Designing a nanobody against a Paenibacillus ankyrin repeat protein

The target is an ankyrin repeat domain-containing protein from Paenibacillus, possibly one domain of it: MCWGWTALHQAVDLSIDGTLQTGGSPGEEPVDILEYLLDRGADVHITDSKGSSPIDVAMSYKSEKIVQFLQEYRPVQPD

The starting binder is a nanobody: QVQLQESGGGLVQAGGSLRLSCAASGSIDPLLRVGWYRQAPGKQRELVAHSYFSDYTGYADSVKGRFTISRDNAKNTVYLQMNSLKPEDTAVYYCNAIYLINLLHMDEYWGQGTQVTVSS

The two are predicted to dock like this:
Amino acid sequence: MCWGWTALHQAVDLSIDGTLQTGGSPGEEPVDILEYLLDRGADVHITDSKGSSPIDVAMSYKSEKIVQFLQEYRPVQPD
Amino acid sequence: QVQLQESGGGLVQAGGSLRLSCAASGSIDPLLRVGWYRQAPGKQRELVAHSYFSDYTGYADSVKGRFTISRDNAKNTVYLQMNSLKPEDTAVYYCNAIYLINLLHMDEYWGQGTQVTVSS
């Protein structure tokens, strides 16, 4: 856990880094953990101690798929 | 607190097979990801295989088609079936598991490693 990372920060890092380590290409990153967390109320805008959001982590990896997924995600949550 | 214990390593001739096991003990909350990593002398630790929450699996190119990751949730155990072993598969193999603690936190756990040695 780095710099006050939430579960969503960690999941972004795990998905992208895991893909790179298995010789995967951009666009092959799994989103299942991200979707699981987001469906349960994880906040895409929450920031770590340096002001970086989960989207910023994905941008630092240059993962277009994950950035777009996080930007376009629309939770279906009852109040 | 989760503890992971690997077993099943050993010495095997090239072309042989081994099955590694990783038994988890302690509290069992949603298991989000399991993985097998390996580290050969003088090399960085590398991801060998992983299995995600929704049955996504991924494998390093060097082992694809030869290794299979699986889980037995009733036994809280993760397996790595290694077939057609090569000397370059020689390494210490580590089990890794990631559990969700709450929406803000995940915990990552590692085993102590099990040696796999493949003789030519």
């Amino acid at each position: 856990m780095c710099w006050g990372w939430t579960a969503l920060h960690q999941a972004v890092d795990l998905s992208i880094d895991g893909t790179l380590q298995t010789g995967g290409s951009p666009g092959e990153e799994p989103v299942d953990i991200l979707e699981y967390l987001l469906d349960r109320g994880a906040d895409v805008h929450i920031t770590d101690s340096k002001g970086s959001s989960p989207i910023d982590v994905a941008m630092s990896y240059k993962s277009e798929k994950i950035v777009q997924f996080l930007q376009e995600y629309r939770p279906v949550q009852p109040d | 607190q989760v503890q992971l214990q690997e077993s099943g390593g050993g010495l095997v001739q090239a072309g042989g097979s081994l099955r590694l096991s990783c038994a988890a003990s302690g509290s069992i909350d949603p298991l989000l990801r399991v993985g097998w990593y390996r580290q050969a002398p003088g090399k960085q630790r590398e991801l060998v295989a992983h299995s995600y929450f929704s049955d996504y699996t991924g494998y390093a190119d060097s082992v694809k088609g030869r290794f299979t990751i699986s889980r037995d949730n009733a036994k809280n155990t993760v397996y790595l079936q290694m077939n057609s072993l090569k000397p370059e598969d020689t390494a210490v193999y580590y089990c890794n598991a990631i559990y969700l603690i709450n929406l803000l936190h995940m915990d990552e756990y590692w085993g102590q490693g099990t040696q796999v040695t493949v003789s030519s």

The site spans helical target residues, including A7, Q10, L14, T22, D32, I33, Y36 and L37, and loop residues such as T6, P30 and A42. Numbering is sequential along each chain, not by an antibody scheme. Changes always name binder residues, and the partners they touch belong to the target. All structures and outcomes here are computed estimates that experiments would have to confirm. Each candidate is built from and compared with the incumbent, the best design so far.

Q: Binder Y52 hydrogen-bonds to target L14's backbone, N102 grazes A7, L104 contacts T6 and A7, and M106 lies against A7, Q10 and A11. What does Y52W/N102Y/L104D/M106H do?

A: It is predicted to be damaging. No reliable binding pose emerges. Putting polar side chains at two hydrophobic contacts may be costly, as may enlarging the ring at 52.

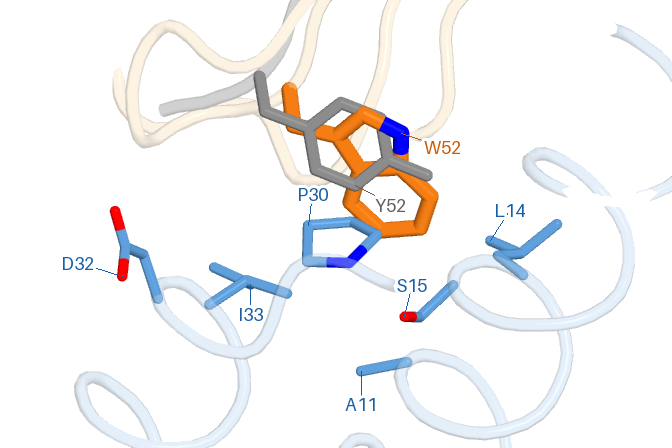
Y52W near target L14, P30 and I33, with the old side chain gray, the new one orange and target residues blue. Dashes in these pictures mark polar contacts in a single prediction; the text counts only contacts that most of the models share.

Q: Binder R33 touches target L14, F53 meets D32 and Y36, L100 meets Y36 and L37, and L104 rests on T6. How does R33D/F53Y/L100I/L104V fare?

A: It is inferior by the score. Its placement is uncertain, so contacts cannot separate the charge reversal from the altered side-chain shapes.

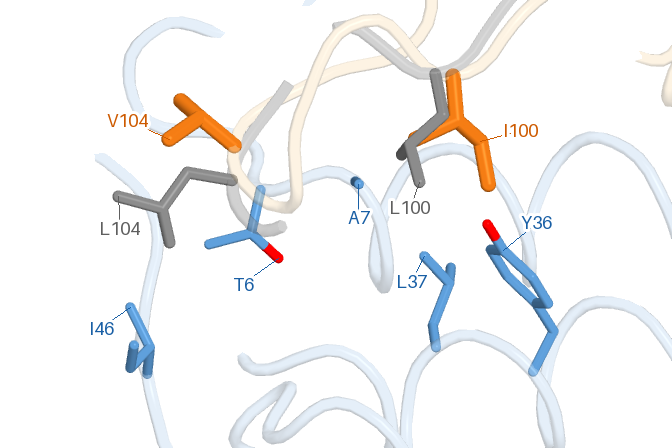
L104V and L100I near target T6, Y36 and L37.

Q: What follows from Y52F/L100M/L104M, which removes the hydroxyl available to target L14's backbone and replaces leucines touching Y36, L37 and T6?

A: It is predicted to be tolerated, roughly tying the starting design, which stays. F52 loses the hydrogen bond but lies against L14, P30 and I33, while the methionines retain Y36 and T6. The ring may matter more than its hydroxyl.

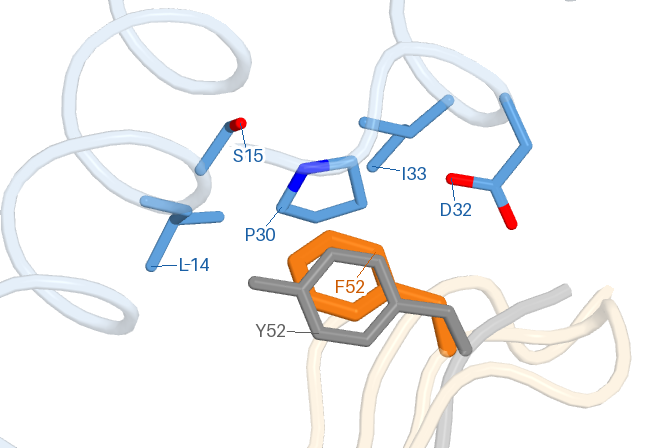
Y52F beside target L14, P30 and I33.

Q: In CDR2, F53 contacts target D32 and Y36, and G58 hardly reaches T22. In CDR3, M106 covers A7, Q10 and A11. What about F53I/G58N/M106L?

A: It is expected to help and becomes the incumbent. I53 adds packing against D32 and I33, N58 hydrogen-bonds to T22, and L106 keeps methionine's partners. Binder Y56 gains a bond to E28's backbone, and the backbone bond to A7 passes from L104 to L103. Fuller CDR2 contact plausibly contributes, though no change is isolated.

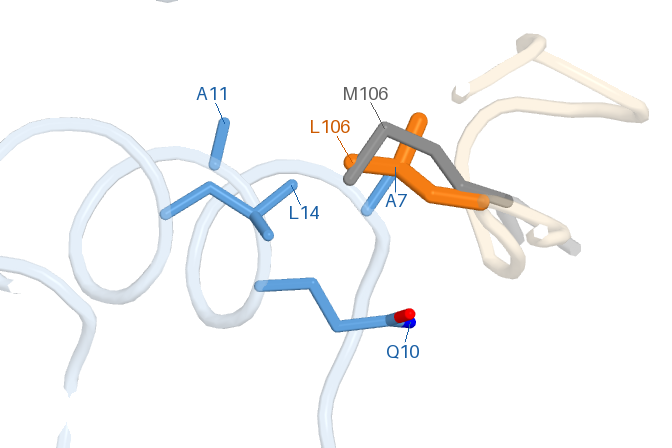
M106L beside target A7, Q10 and A11.

Q: Binder L32 and I53 both touch target I33 and Y36, while Y52 meets L14, P30 and I33. How does L32F/Y52N/I53M compare?

A: Predicted affinity decreases. N52 only brushes target P30 and D32, M53 loses a backbone bond to D32, and F32 trades Y36 for L37. Binder Y56 also lets go of E28 and P30, suggesting that CDR2 loosens without the ring at 52.

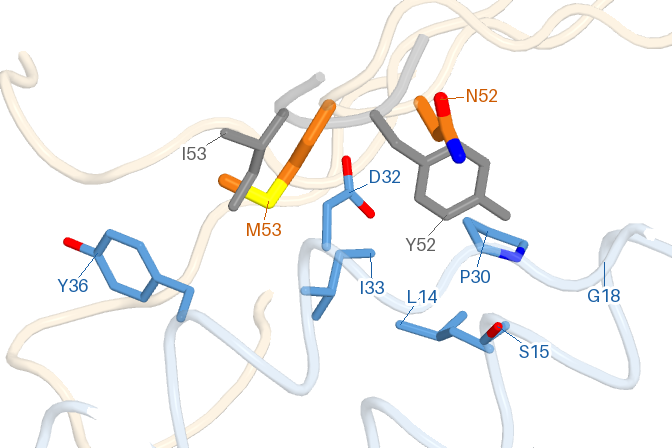
I53M and Y52N near target P30, D32, I33 and Y36.

Q: Binder L32 sits on target I33 and Y36, N58 bonds to T22, Y59 grazes T22, and L103 contacts A7, R40, G41 and A42. What is expected of L32Y/N58W/Y59V/L103V?

A: It is far less likely to bind, by the model. No convincing complex forms. Larger rings may crowd the helices, and valine may lack leucine's reach.

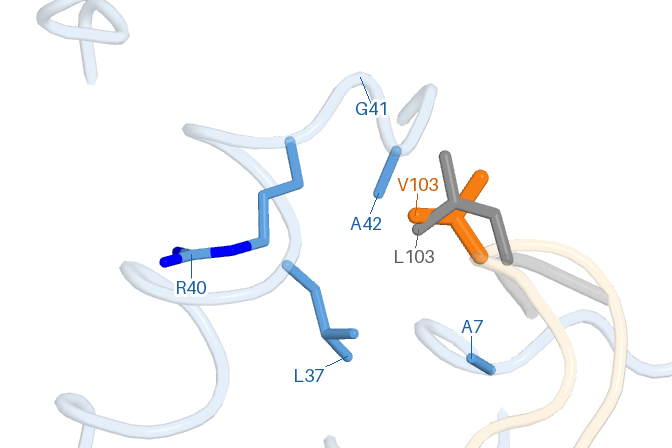
L103V near target A7, R40, G41 and A42.

Q: Binder L32 touches target I33 and Y36, S54 bonds to D32, N102 skims A7, and L106 covers A7, Q10 and A11. What does L32N/S54A/N102T/L106F bring?

A: It is predicted to be severely damaging. The pose is unreliable, but a polar amide at 32 and a rigid ring at 106 could both be poor substitutes for leucine.

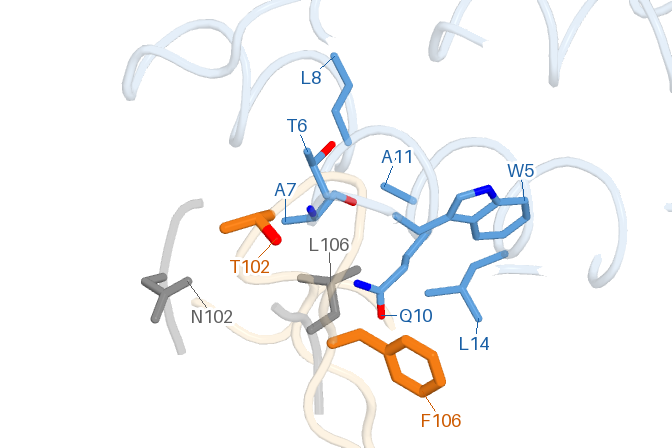
L106F and N102T near target A7 and Q10, with the variant laid onto the earlier design's pose.

Q: Binder S54 bonds to target D32 through both side chain and backbone, and L104 leans on T6. How does S54G/L104Y fare?

A: Predicted affinity increases, and both changes are kept. G54 retains the backbone bond, Y56 replaces I53 as another backbone partner of D32, and Y104 stays on T6. Glycine may ease the turn around D32, or the ring may cover T6 better.

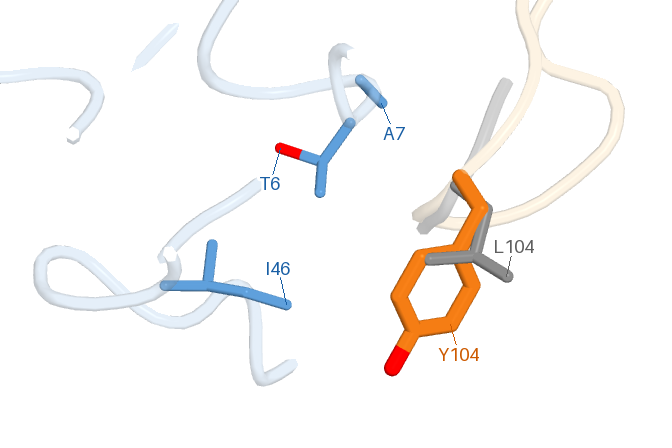
L104Y near target T6, A7 and I46.

Q: Binder P30 touches target Y36, N58 touches T22, L103 meets A7, G41 and A42, and L106 meets A7 and Q10. What results from P30E/N58A/L103M/L106Y?

A: It is expected to hurt. E30 and Y106 form hydrogen bonds to Y36 and Q10 respectively, but the binder's backbone bonds to A7 and D32 disappear. The new side-chain bonds apparently cannot compensate.

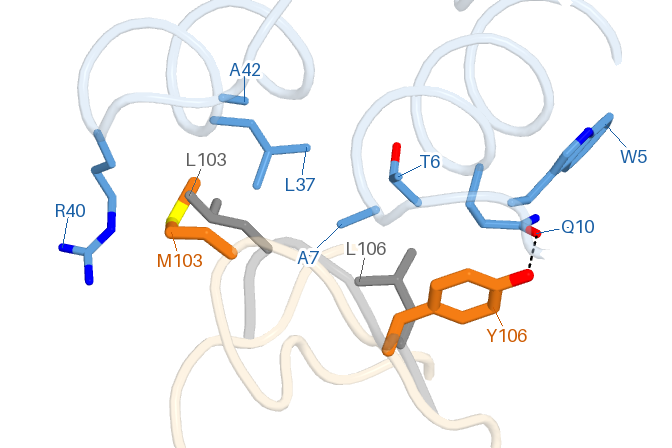
L103M and L106Y near target T6, Q10, R40 and A42.

Q: Binder P30, L32 and I53 converge on target Y36, while H105 skims A7 and Q10. Where does P30I/L32Y/I53V/H105W stand?

A: It is far inferior by the score. No dependable pose is found. Reshaping the cluster around Y36 may spoil its fit, and L32Y has already appeared in another steep decline.

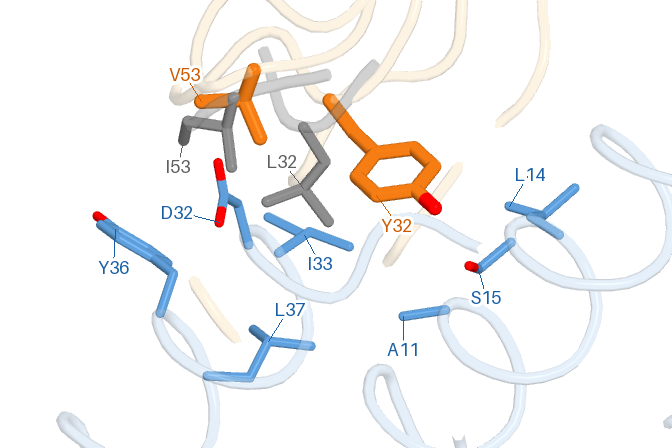
L32Y and I53V near target I33, Y36 and L37.

Q: Binder P30 rests on target Y36, and Y56 contacts target E28, P30 and D32. L103 meets A7, G41 and A42, and L106 meets A7 and Q10. What about P30A/Y56I/L103Y/L106Q?

A: Predicted affinity decreases sharply. The binder cannot be placed with confidence, perhaps because contacts in all three CDRs are disturbed together.

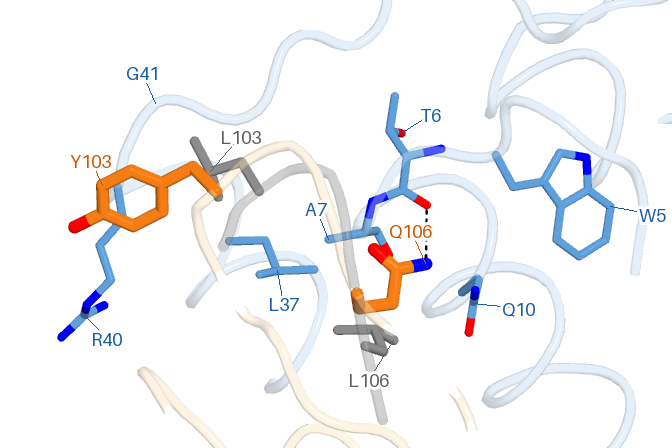
L103Y and L106Q near target A7, Q10 and G41.

Q: Binder D29 and D107 have no steady partners, Y59 grazes target T22, and H105 grazes A7 and Q10. What does D29E/Y59S/H105L/D107G do?

A: It is predicted to be advantageous and becomes the incumbent. The new residues touch the target lightly at most, and the backbone bonds from G54 and Y56 to D32 are lost. The contacts do not explain this gain.

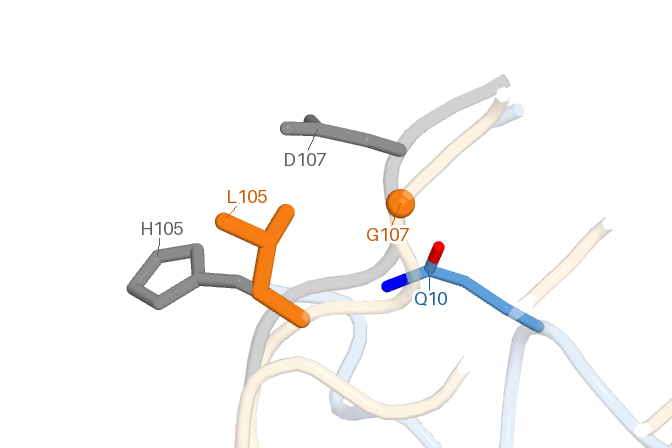
H105L and D107G with target Q10.

Q: Binder Y56 contacts target E28 and P30, N58 bonds to T22, S59 brushes T22, and Y99 has no steady partner. How does Y56T/N58L/S59Y/Y99V compare?

A: It is about level by the score, so the incumbent stays. T56 bonds to D32, and L58 lies against target G18, T22 and P30. These gains may offset the lost hydrogen bonds to E28, T22 and L14.

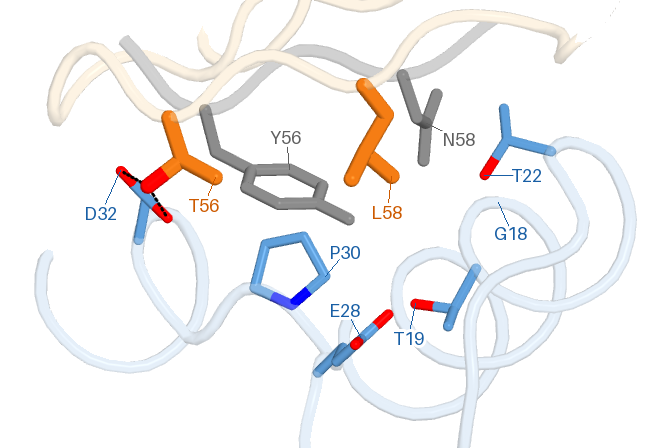
N58L and Y56T near target G18, T22, P30 and D32.

Q: Binder E29 barely reaches target Y36, L31 and V34 make no lasting contact, and Y104 sits on T6. What follows from E29M/L31N/V34A/Y104F?

A: The candidate is more likely to bind, by the model, and is carried forward. F104 touches I46 as well as T6, and G54 regains its bond to D32. Phenylalanine may suit the nonpolar I46, although the CDR1 changes, which make no steady contact, could act indirectly.

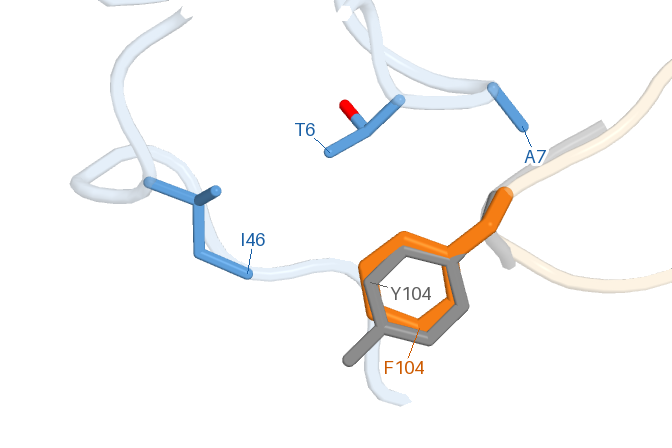
Y104F beside target T6 and I46.

Q: In CDR3, I98 touches target L14, L100 touches L37, L103 meets A7, G41 and A42, and F104 covers T6 and I46. What is the effect of I98Y/L100Y/L103D/F104M?

A: It is expected to hurt badly. No trustworthy pose remains. Burying aspartate's charge would be costly, and the tyrosines may be too bulky for these aliphatic contacts.

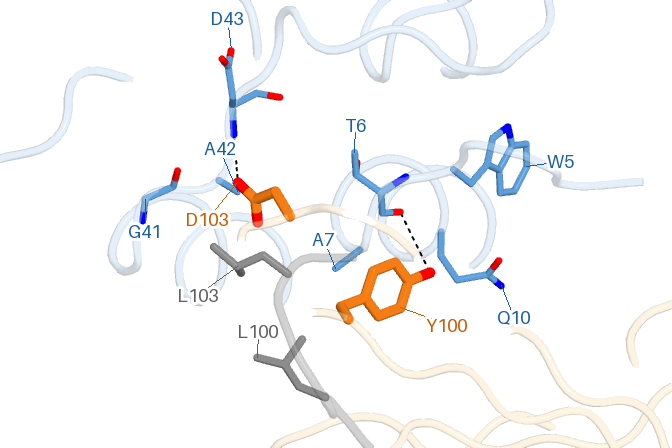
L103D and L100Y near target A7, G41 and A42.

Q: Binder Y52 bonds to target L14's backbone and lies on P30 and I33, while F104 contacts T6 and I46. How does Y52N/F104Y fare?

A: Predicted affinity decreases greatly. The placement is uncertain. Since Y104 served in earlier incumbents, losing the ring at 52 is the likelier cause.

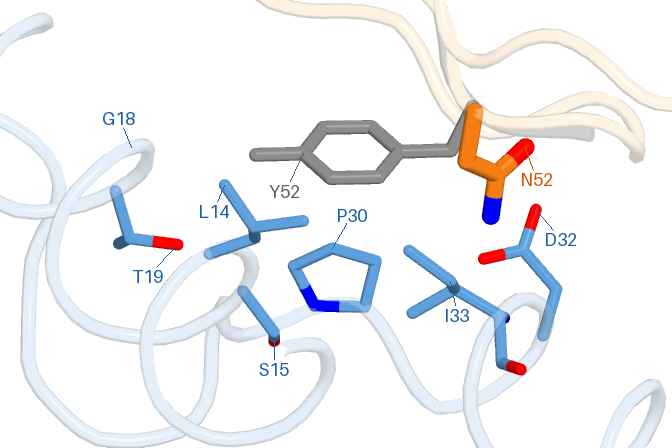
Y52N near target L14, P30 and I33, with the variant laid onto the earlier design's pose.

The best design, far superior to the start by the score, carries D29M/L31N/V34A/F53I/S54G/G58N/Y59S/L104F/H105L/M106L/D107G: QVQLQESGGGLVQAGGSLRLSCAASGSIMPNLRAGWYRQAPGKQRELVAHSYIGDYTNSADSVKGRFTISRDNAKNTVYLQMNSLKPEDTAVYYCNAIYLINLFLLGEYWGQGTQVTVSS

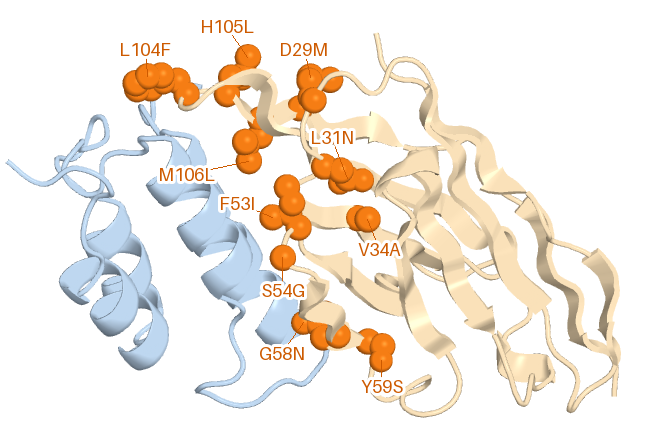
The final complex, with the target pale blue, the binder pale orange and side chains that differ from the start as orange spheres.

The predictions favor a hydrophobic interface edged with hydrogen bonds, though grouped changes make each preference an inference. In CDR2, they favor tyrosine or phenylalanine at 52 against target P30 and I33, a turn around G54 that offers its backbone to D32, and a medium-sized residue at 58 against T22. Binder P30, L32 and I53 supply compact nonpolar packing around target Y36.

In CDR3, they favor aliphatic side chains: I98 on target L14, L100 on L37, L106 on A7 and Q10, and L103 on G41 and A42, with its backbone bonded to A7. An aromatic ring at 104 suits target T6 and I46. They argue against asparagine at 52, bulky rings at 32, 103 or 106, charges at 103 or 104, and trading this packing for polar side chains.